The target is a beta-lactamase-inhibitor-like PepSY-like domain-containing protein from a Chitinophagaceae bacterium, possibly a single domain of it: MATVALTVSAFAADVNKVSYRAIKHFTAEFKAAENVKWEVKEQFTRARFMYDGIPMEIYYSTDGELIGTSRLVQFESLPTRALVSLKERYKGYDFAEVIYFEHAQEGTHFYITAIKDGIKKVLKVDTEGSVSVFTKY

The starting binder is a nanobody of 116 residues: EVQLVESGGGLVQAGGSLRLSCAASGSISSFIAMGWYRQAPGKQRVVVASITSSGSTKYSNSVKGRFTISRDNAKNTVYLQMNSLKPEDTAVYYCWLYLLTPFEYWGQGTQVTVSS

A model of the two together, with the target as the first chain:
Amino acid sequence: MATVALTVSAFAADVNKVSYRAIKHFTAEFKAAENVKWEVKEQFTRARFMYDGIPMEIYYSTDGELIGTSRLVQFESLPTRALVSLKERYKGYDFAEVIYFEHAQEGTHFYITAIKDGIKKVLKVDTEGSVSVFTKY
Amino acid sequence: EVQLVESGGGLVQAGGSLRLSCAASGSISSFIAMGWYRQAPGKQRVVVASITSSGSTKYSNSVKGRFTISRDNAKNTVYLQMNSLKPEDTAVYYCWLYLLTPFEYWGQGTQVTVSS
Repeated sequence: MATVALTVSAFAADVNKVSYRAIKHFTAEFKAAENVKWEVKEQFTRARFMYDGIPMEIYYSTDGELIGTSRLVQFESLPTRALVSLKERYKGYDFAEVIYFEHAQEGTHFYITAIKDGIKKVLKVDTEGSVSVFTKY
Repeated sequence: EVQLVESGGGLVQAGGSLRLSCAASGSISSFIAMGWYRQAPGKQRVVVASITSSGSTKYSNSVKGRFTISRDNAKNTVYLQMNSLKPEDTAVYYCWLYLLTPFEYWGQGTQVTVSS
């Protein structure tokens, strides 16, 4: 059973550097998580994992407080107002995958990369359906 | 659009103080971390201080006890209070924003020069 594998994985790469608070929260919230890869950075801790076939990421502060989670979602998961707005304001653009970001304190936003003629824009969409340019590159 | 604009740099004598500001446009209330990096001439850019959106702070050993990072959510502004400045603190200071993977943003930098 994977229980022994989970304890053995505790000494892999970065996992033994992860705060107990983060581990406790993660294992309670995502019991069925698979392929969990931890990265401990100076500024935050990130876990990348699969949950029921969906690739997800979760972020913690260095002292183990939840900051947020993200996952890919379908374009059709955007609010109706945003779908209409994108079709009108970004006619001719291709849209890459949509990132659904749940921030623990500030709520949920979507981030979409819009591409036309090699120019990329990152768009931010709120739950009310408002679309704004977040960055270009 | 998100733009990070640094201010507050300049020339100061050793032992003096400066306060750097980083004004962010385009609503940054929802992010993983912000902070300050610096790059001295001929050196690599290194982290100075960071703050998560939950308020957790971290400092490099070289500035701990002398520098303080803080954030004003209402003004979308991050500050770096730099006290007891040393010539070794001379560098271009960059504001940094980590929104979430893969989105990471940098300001254009502000020069800090500490004379002996």

The site spans the target's beta strands and adjoining loops. The binder's third complementarity-determining loop, CDR3, lies across target Y59, I99, F101, Y111 and F134, while CDR1 and CDR2 both reach target H103. Framework residues meet target E42, Q43 and F134. Numbering is sequential along each chain and follows no antibody scheme.

All structures and binding effects described here are computed, and none has been measured. Each trial mutates the baseline, the best binder so far, and is judged against it.

## Trial 1: S50L+S54A

In CDR2, S50 rests against target Q43 and S54 against target E65. Replacing them is predicted to weaken binding. Both new side chains keep those partners, and L50 also reaches target E42, but binder V2 loses its backbone hydrogen bond with target F134. The local contacts offer no clear explanation.

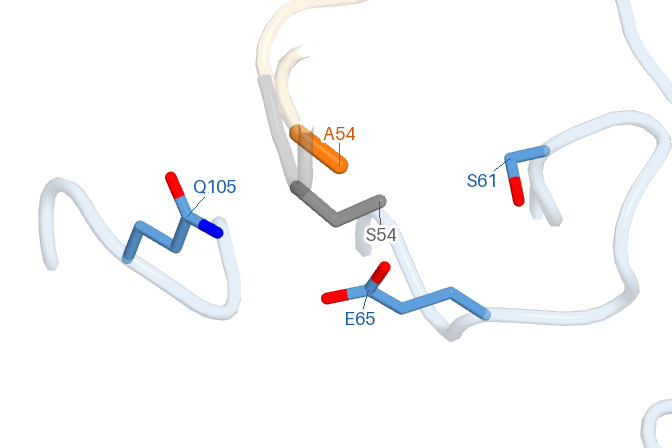
S54A, with the old side chain in gray, the new one in orange, and target S61, E65 and Q105 in blue. These views use one predicted model apiece and draw its polar contacts as dashes; some don't hold up in repeat predictions, and the text doesn't count them.

## Trial 2: S53N+S56G

Binder S53 hydrogen-bonds to target H103, while S56 only grazes target S61, T62 and D63. Predicted binding is greatly reduced. N53 still touches the histidine but forms no hydrogen bond, and G56 has no stable partner. The missing bond may matter, as may the flexibility that glycine adds to CDR2.

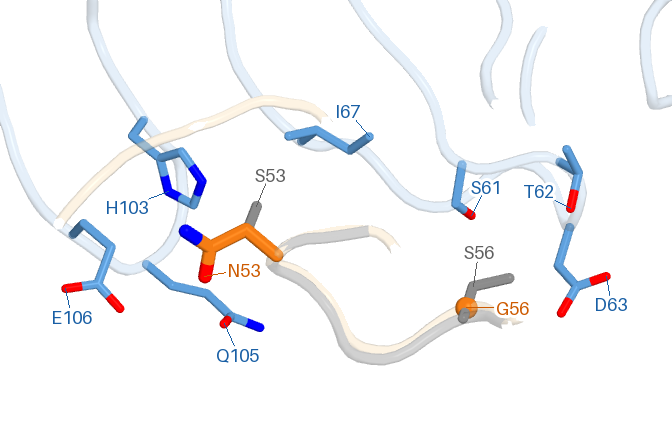
S53N+S56G near target S61, T62, D63 and H103.

## Trial 3: Y98T+T101S

In CDR3, Y98 lies against target F44 and hydrogen-bonds to target R46. T101 bonds to target R46, E57 and Y59. The variant scores far below the baseline.

T98 retains only the contact with target F44. S101 keeps a backbone bond to target Y59 and trades its other bonds for one to target R48. Losing the tyrosine ring is a plausible cause, although the two mutations are not separated here.

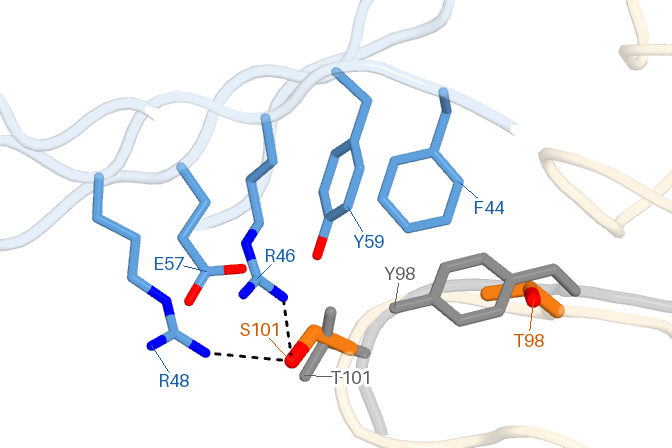
Y98T+T101S with target F44, R46, R48, E57 and Y59.

## Trial 4: A33P+Y105W

Binder A33 makes only glancing contact with target Q43 and F44, and Y105 sits against target F134 and T135. The pair is predicted to diminish binding sharply. No reliable complex emerges, so the new contacts are unknown. Proline may distort the backbone at the end of CDR1, or tryptophan may be too bulky.

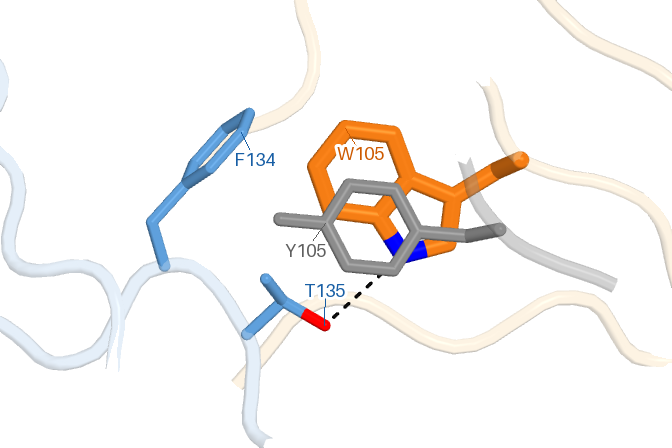
Y105W beside target F134 and T135.

## Trial 5: S50R+F103V

Binder S50 touches target Q43, while F103 covers the hydrophobic target residues I99 and V122. This variant is predicted to bind much worse, and its position on the target is uncertain. Valine probably covers less of the nonpolar patch, and a long, charged arginine may not fit where serine does.

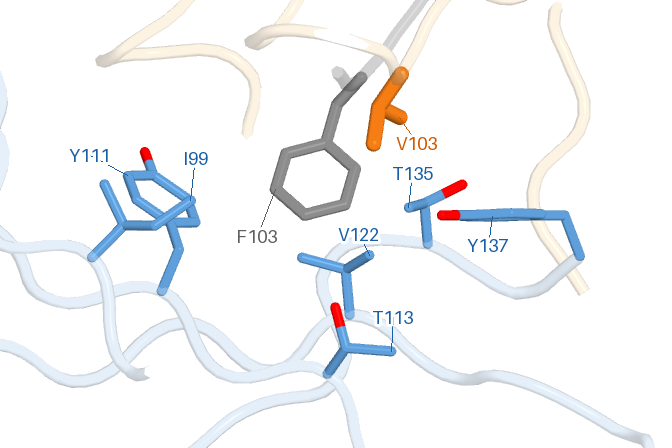
F103V among target I99, Y111, V122 and Y137.

## Trial 6: I32Y+S54N

In CDR1, I32 nestles among target F44, Y59, I67 and F101. Binder S54 touches target E65. The mutations are predicted to weaken binding severely, leaving no trustworthy model of the complex. With the isoleucine already closely surrounded, a larger ring bearing a hydroxyl may be hard to accommodate.

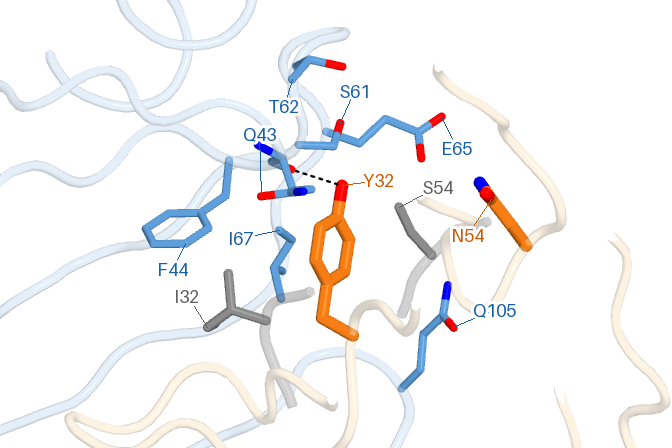
I32Y+S54N with target F44, S61, E65 and I67.

## Trial 7: S53Q+L100I

Binder S53 forms a hydrogen bond with target H103, and L100 leans on target F101 and Y111. Predicted binding is improved, and both mutations enter the baseline.

Q53 preserves the hydrogen bond and adds packing against target H103 and E106, whereas the shorter asparagine of trial 2 loses that bond. I100 stays on target F101 but exchanges target Y111 for Y59, S70 and I99. Isoleucine branches closer to the backbone than leucine, which may suit this surface. Either mutation could supply the gain.

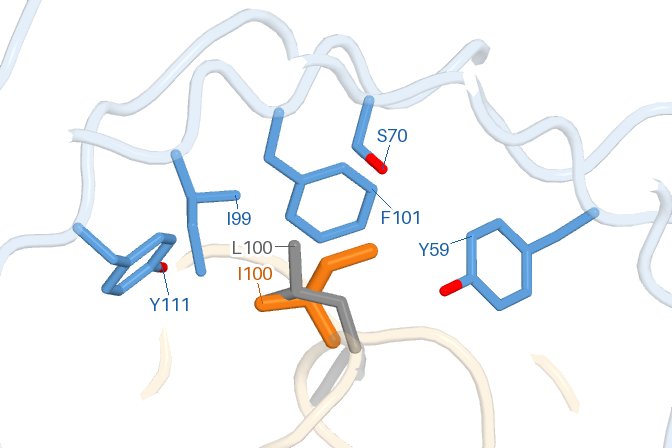
L100I among target Y59, S70, I99, F101 and Y111.

## Trial 8: S50Q+P102M

Binder S50 lies against target Q43, and P102 just brushes target I99. The result scores far below the new baseline and cannot be placed on the target with confidence. Proline may hold CDR3 in shape despite making little contact. Crowding at position 50 is also possible, since leucine and arginine there accompany losses too.

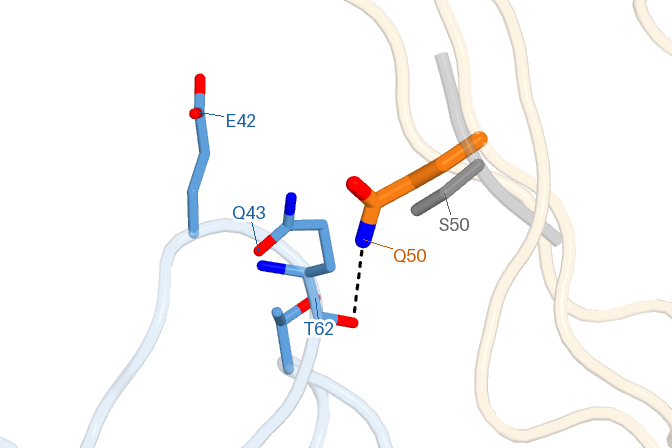
S50Q near target E42, Q43 and T62.

## Trial 9: W96N+Y105V

At opposite ends of CDR3, W96 presses against target Q43, while Y105 contacts target F134 and T135 and hydrogen-bonds to the latter. Removing both aromatic side chains is predicted to strengthen binding, so these mutations are carried forward.

N96 makes a hydrogen bond to target Q43, and V105 keeps contact with target F134. Binder A33 and Y37 now pack against target Q43, and Y37 gains a bond to target E42, though Y98 loses its bond to target R46. A smaller, polar residue at 96 may let this target loop settle closer, but valine's share of the effect is unknown.

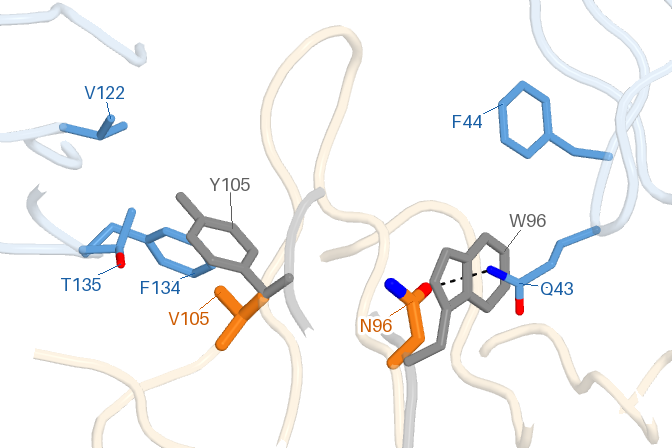
W96N+Y105V with target Q43, F44, F134 and T135.

## Trial 10: F31I+T52R

The backbone of binder F31 hydrogen-bonds to target H103, and T52 rests on target S61 and I67. Predicted binding is reduced by a wide margin, with no dependable arrangement of the two proteins. Arginine may overfill the threonine's space, or the loss of phenylalanine may reshape CDR1.

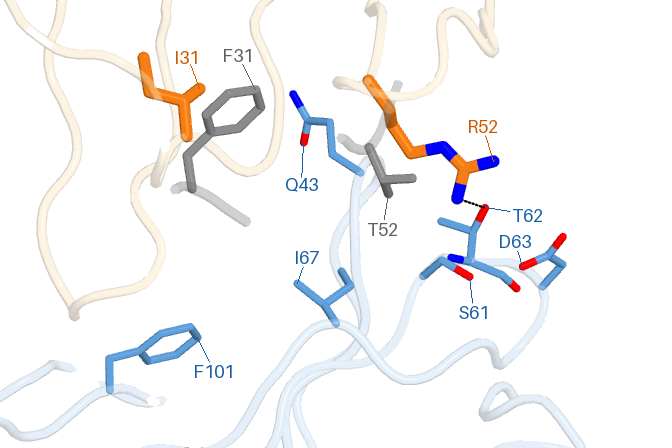
F31I+T52R with target S61, T62, I67 and F101.

## Trial 11: A33P+T52S

Binder A33 now sits against target Q43, while T52 contacts target S61 and I67. The variant is predicted to bind far worse, and its contacts cannot be read reliably. Proline at 33 is shared with trial 4, which casts suspicion on its rigid backbone. Removing the threonine's methyl group could also cost packing.

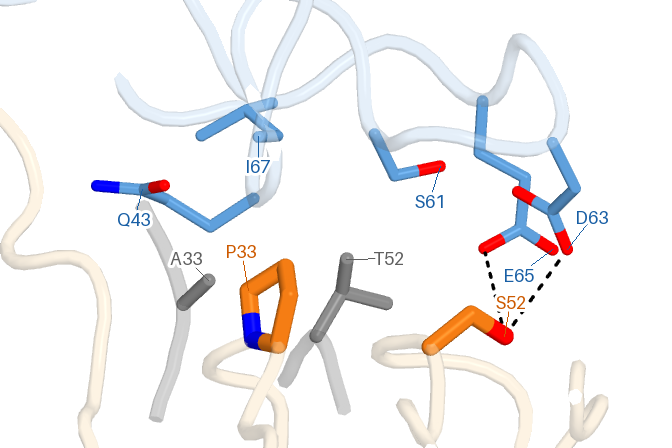
A33P+T52S near target Q43, S61 and I67.

## Trial 12: I100Q+T101I

Binder I100 contacts target Y59, S70 and F101, and its neighbor T101 hydrogen-bonds to target R46 and Y59. Reversing this order of nonpolar and polar side chains is predicted to diminish binding greatly.

Q100 lies against target F101 and Y111, while I101 moves to target I99, Y111 and V122, leaving the hydrogen bonds behind. Binder L99 also loses target Y111. The loop appears to rearrange, probably because isoleucine cannot serve the threonine's polar partners and glutamine suits the aromatic surface less well.

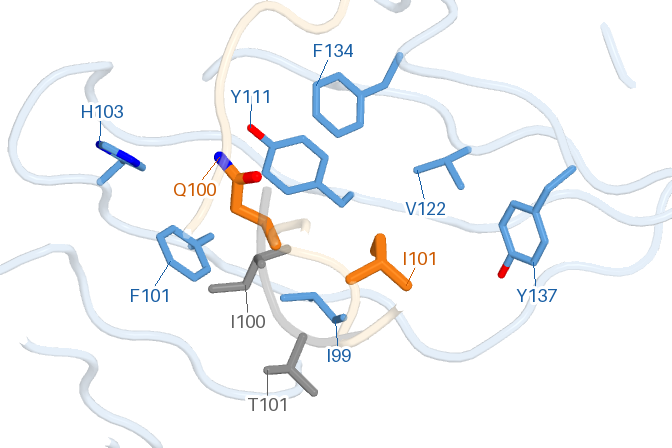
I100Q+T101I among target I99, F101, Y111 and V122.

## Trial 13: S54H+L99W

In this baseline, S54 hydrogen-bonds to target E65, and L99 touches the rings of target Y111 and F134. With both side chains enlarged, the design scores far below the baseline. No convincing bound structure is obtained, so crowding at either position is only a possible explanation.

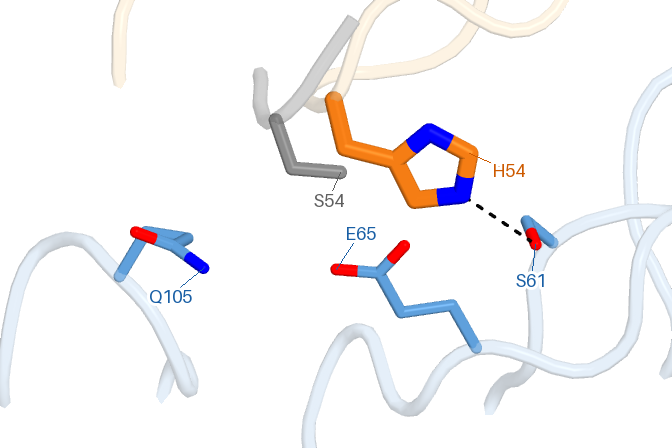
S54H beside target S61, E65 and Q105.

## Trial 14: A33E+I100H

Binder A33 meets target Q43, and I100 lies on target Y59, S70 and F101. The pair is predicted to weaken binding drastically, and the binding geometry is unresolved. Both mutations put polar groups where hydrocarbon packs, which may mean shedding water without gaining hydrogen bonds in return.

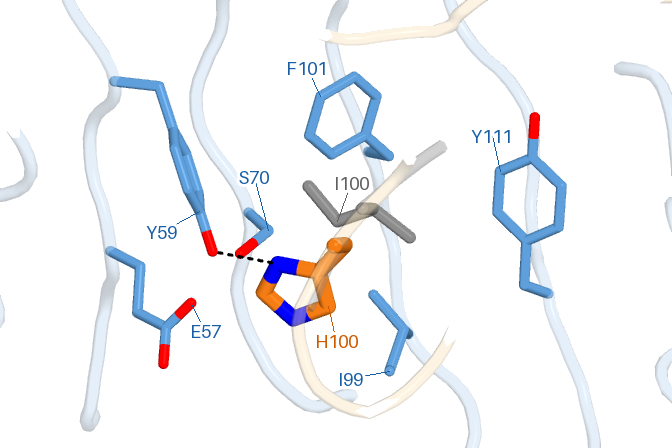
I100H among target Y59, S70, I99 and F101.

## Trial 15: S29R+F31L

In CDR1, S29 touches target H109 and hydrogen-bonds to it and to target K124. F31 bonds through its backbone to target H103. Predicted binding is much reduced.

R29 forms a salt bridge with target E106, but the serine's bonds vanish and L31 scarcely reaches target H103. Binder S30 also loses its packing on target H103 and E106. The new charge pair apparently cannot repay the disturbance along the loop.

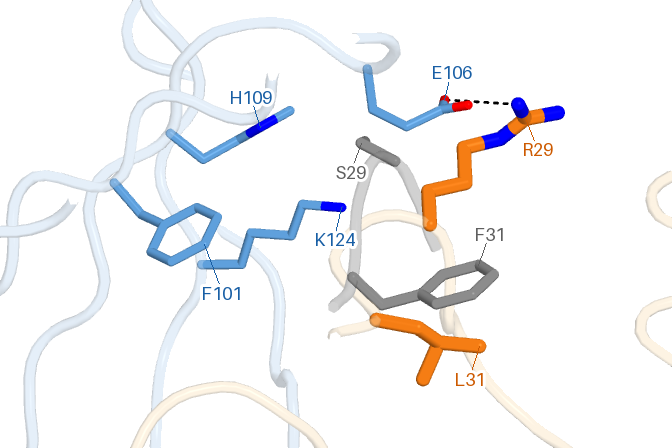
S29R+F31L with target F101, E106, H109 and K124.

## Trial 16: A33V+V105F

Binder A33 contacts target Q43, and V105 contacts target F134. The bulkier variant is predicted to bind much worse.

V33 adds target F44, while F105 shifts to target T135 and Y137. Despite some gains elsewhere, the binder's N terminus lets go: E1 leaves target K136, and V2 loses both its packing and its backbone bond with target F134. A ring at 105 may crowd this region, consistent with trials 4 and 9, although the starting tyrosine does coexist with the V2 contacts.

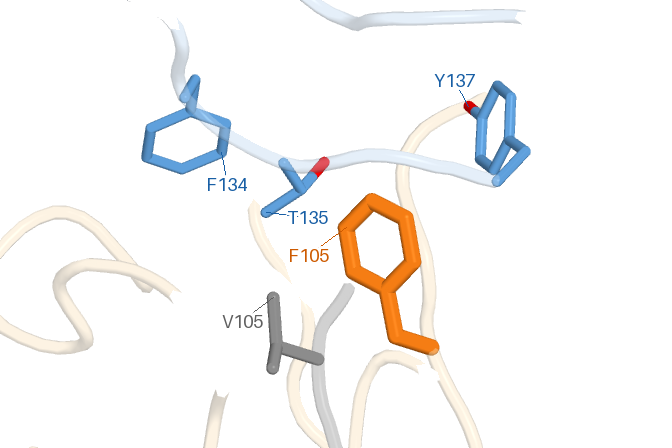
V105F beside target F134, T135 and Y137.

## Trial 17: N96H+T101S

Binder N96 hydrogen-bonds to target Q43, and T101 to target R46 and Y59. Together the mutations are predicted to boost binding, and the variant becomes the baseline.

H96 keeps the bond to target Q43. S101 retains the backbone bond to target Y59 and engages target R48, while binder Y98 regains its bond to target R46. Elsewhere, binder S27 bonds to target S132 and I100 touches target I99. Giving each arginine a partner may help, though histidine could also contribute. Since T101S is accepted here, the loss in trial 3 more likely reflects Y98T or the different background.

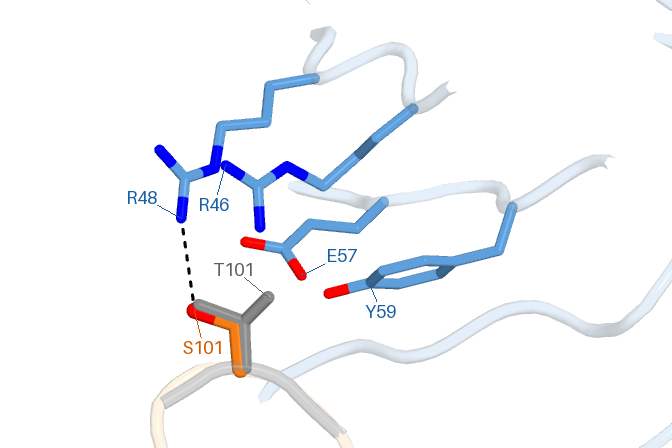
T101S with target R46, R48, E57 and Y59.

## Trial 18: S56R+E104D

Binder S56 hydrogen-bonds to target E65, and the backbone of E104 bonds to target Y137. Predicted binding is essentially unchanged, so the baseline stays.

R56 forms salt bridges with target D63 and E65 and touches target S61, but it also approaches the positive charge of target R21. D104 has no lasting contact. Repulsion and the lost backbone bond may cancel the new attractions.

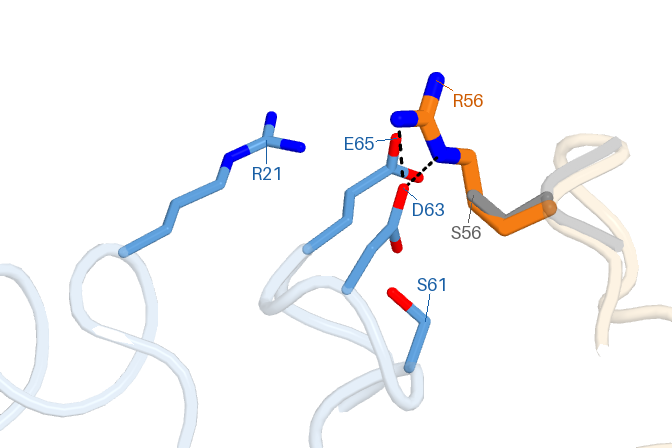
S56R near target R21, S61, D63 and E65.

## The resulting design

The best design comes from trial 17. It carries S53Q+W96H+L100I+T101S+Y105V, scores far above the starting nanobody, and has a confidently predicted interface.

Its sequence is: EVQLVESGGGLVQAGGSLRLSCAASGSISSFIAMGWYRQAPGKQRVVVASITQSGSTKYSNSVKGRFTISRDNAKNTVYLQMNSLKPEDTAVYYCHLYLISPFEVWGQGTQVTVSS

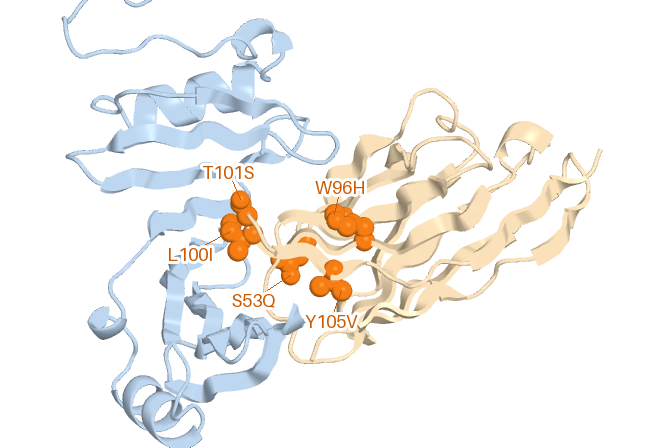
The final complex, with the target in pale blue, the binder in pale orange, and side chains that differ from the start as orange spheres.

## What the target favors

Because the mutations come in pairs, preferences at single positions are inferences. The predictions favor a hydrophobic center built from moderately sized side chains. Binder I32 and I100 share target Y59 and F101, and L99 covers target Y111 and F134. Aromatic rings appear worth keeping at binder Y98, against target F44, and at F103, against target I99 and V122. A compact valine at 105 is favored, leaving binder V2 paired with target F134.

Around this center, the predictions favor well-placed hydrogen bonds. Histidine or asparagine at binder position 96 serves target Q43, and a small hydroxyl residue at 101 serves target R46 or R48 while its backbone holds target Y59. Glutamine at 53 and the backbone at 31 engage target H103, and serine at 29 engages target H109 and K124.

The changes to avoid are those that accompany predicted losses: larger residues at binder positions 32, 33, 50 and 99, proline at 33, polar residues at 100, a nonpolar residue at 101, and replacement of F31, T52, S54 or P102. Added arginines bring no predicted gain in the combinations tried, even where they form salt bridges.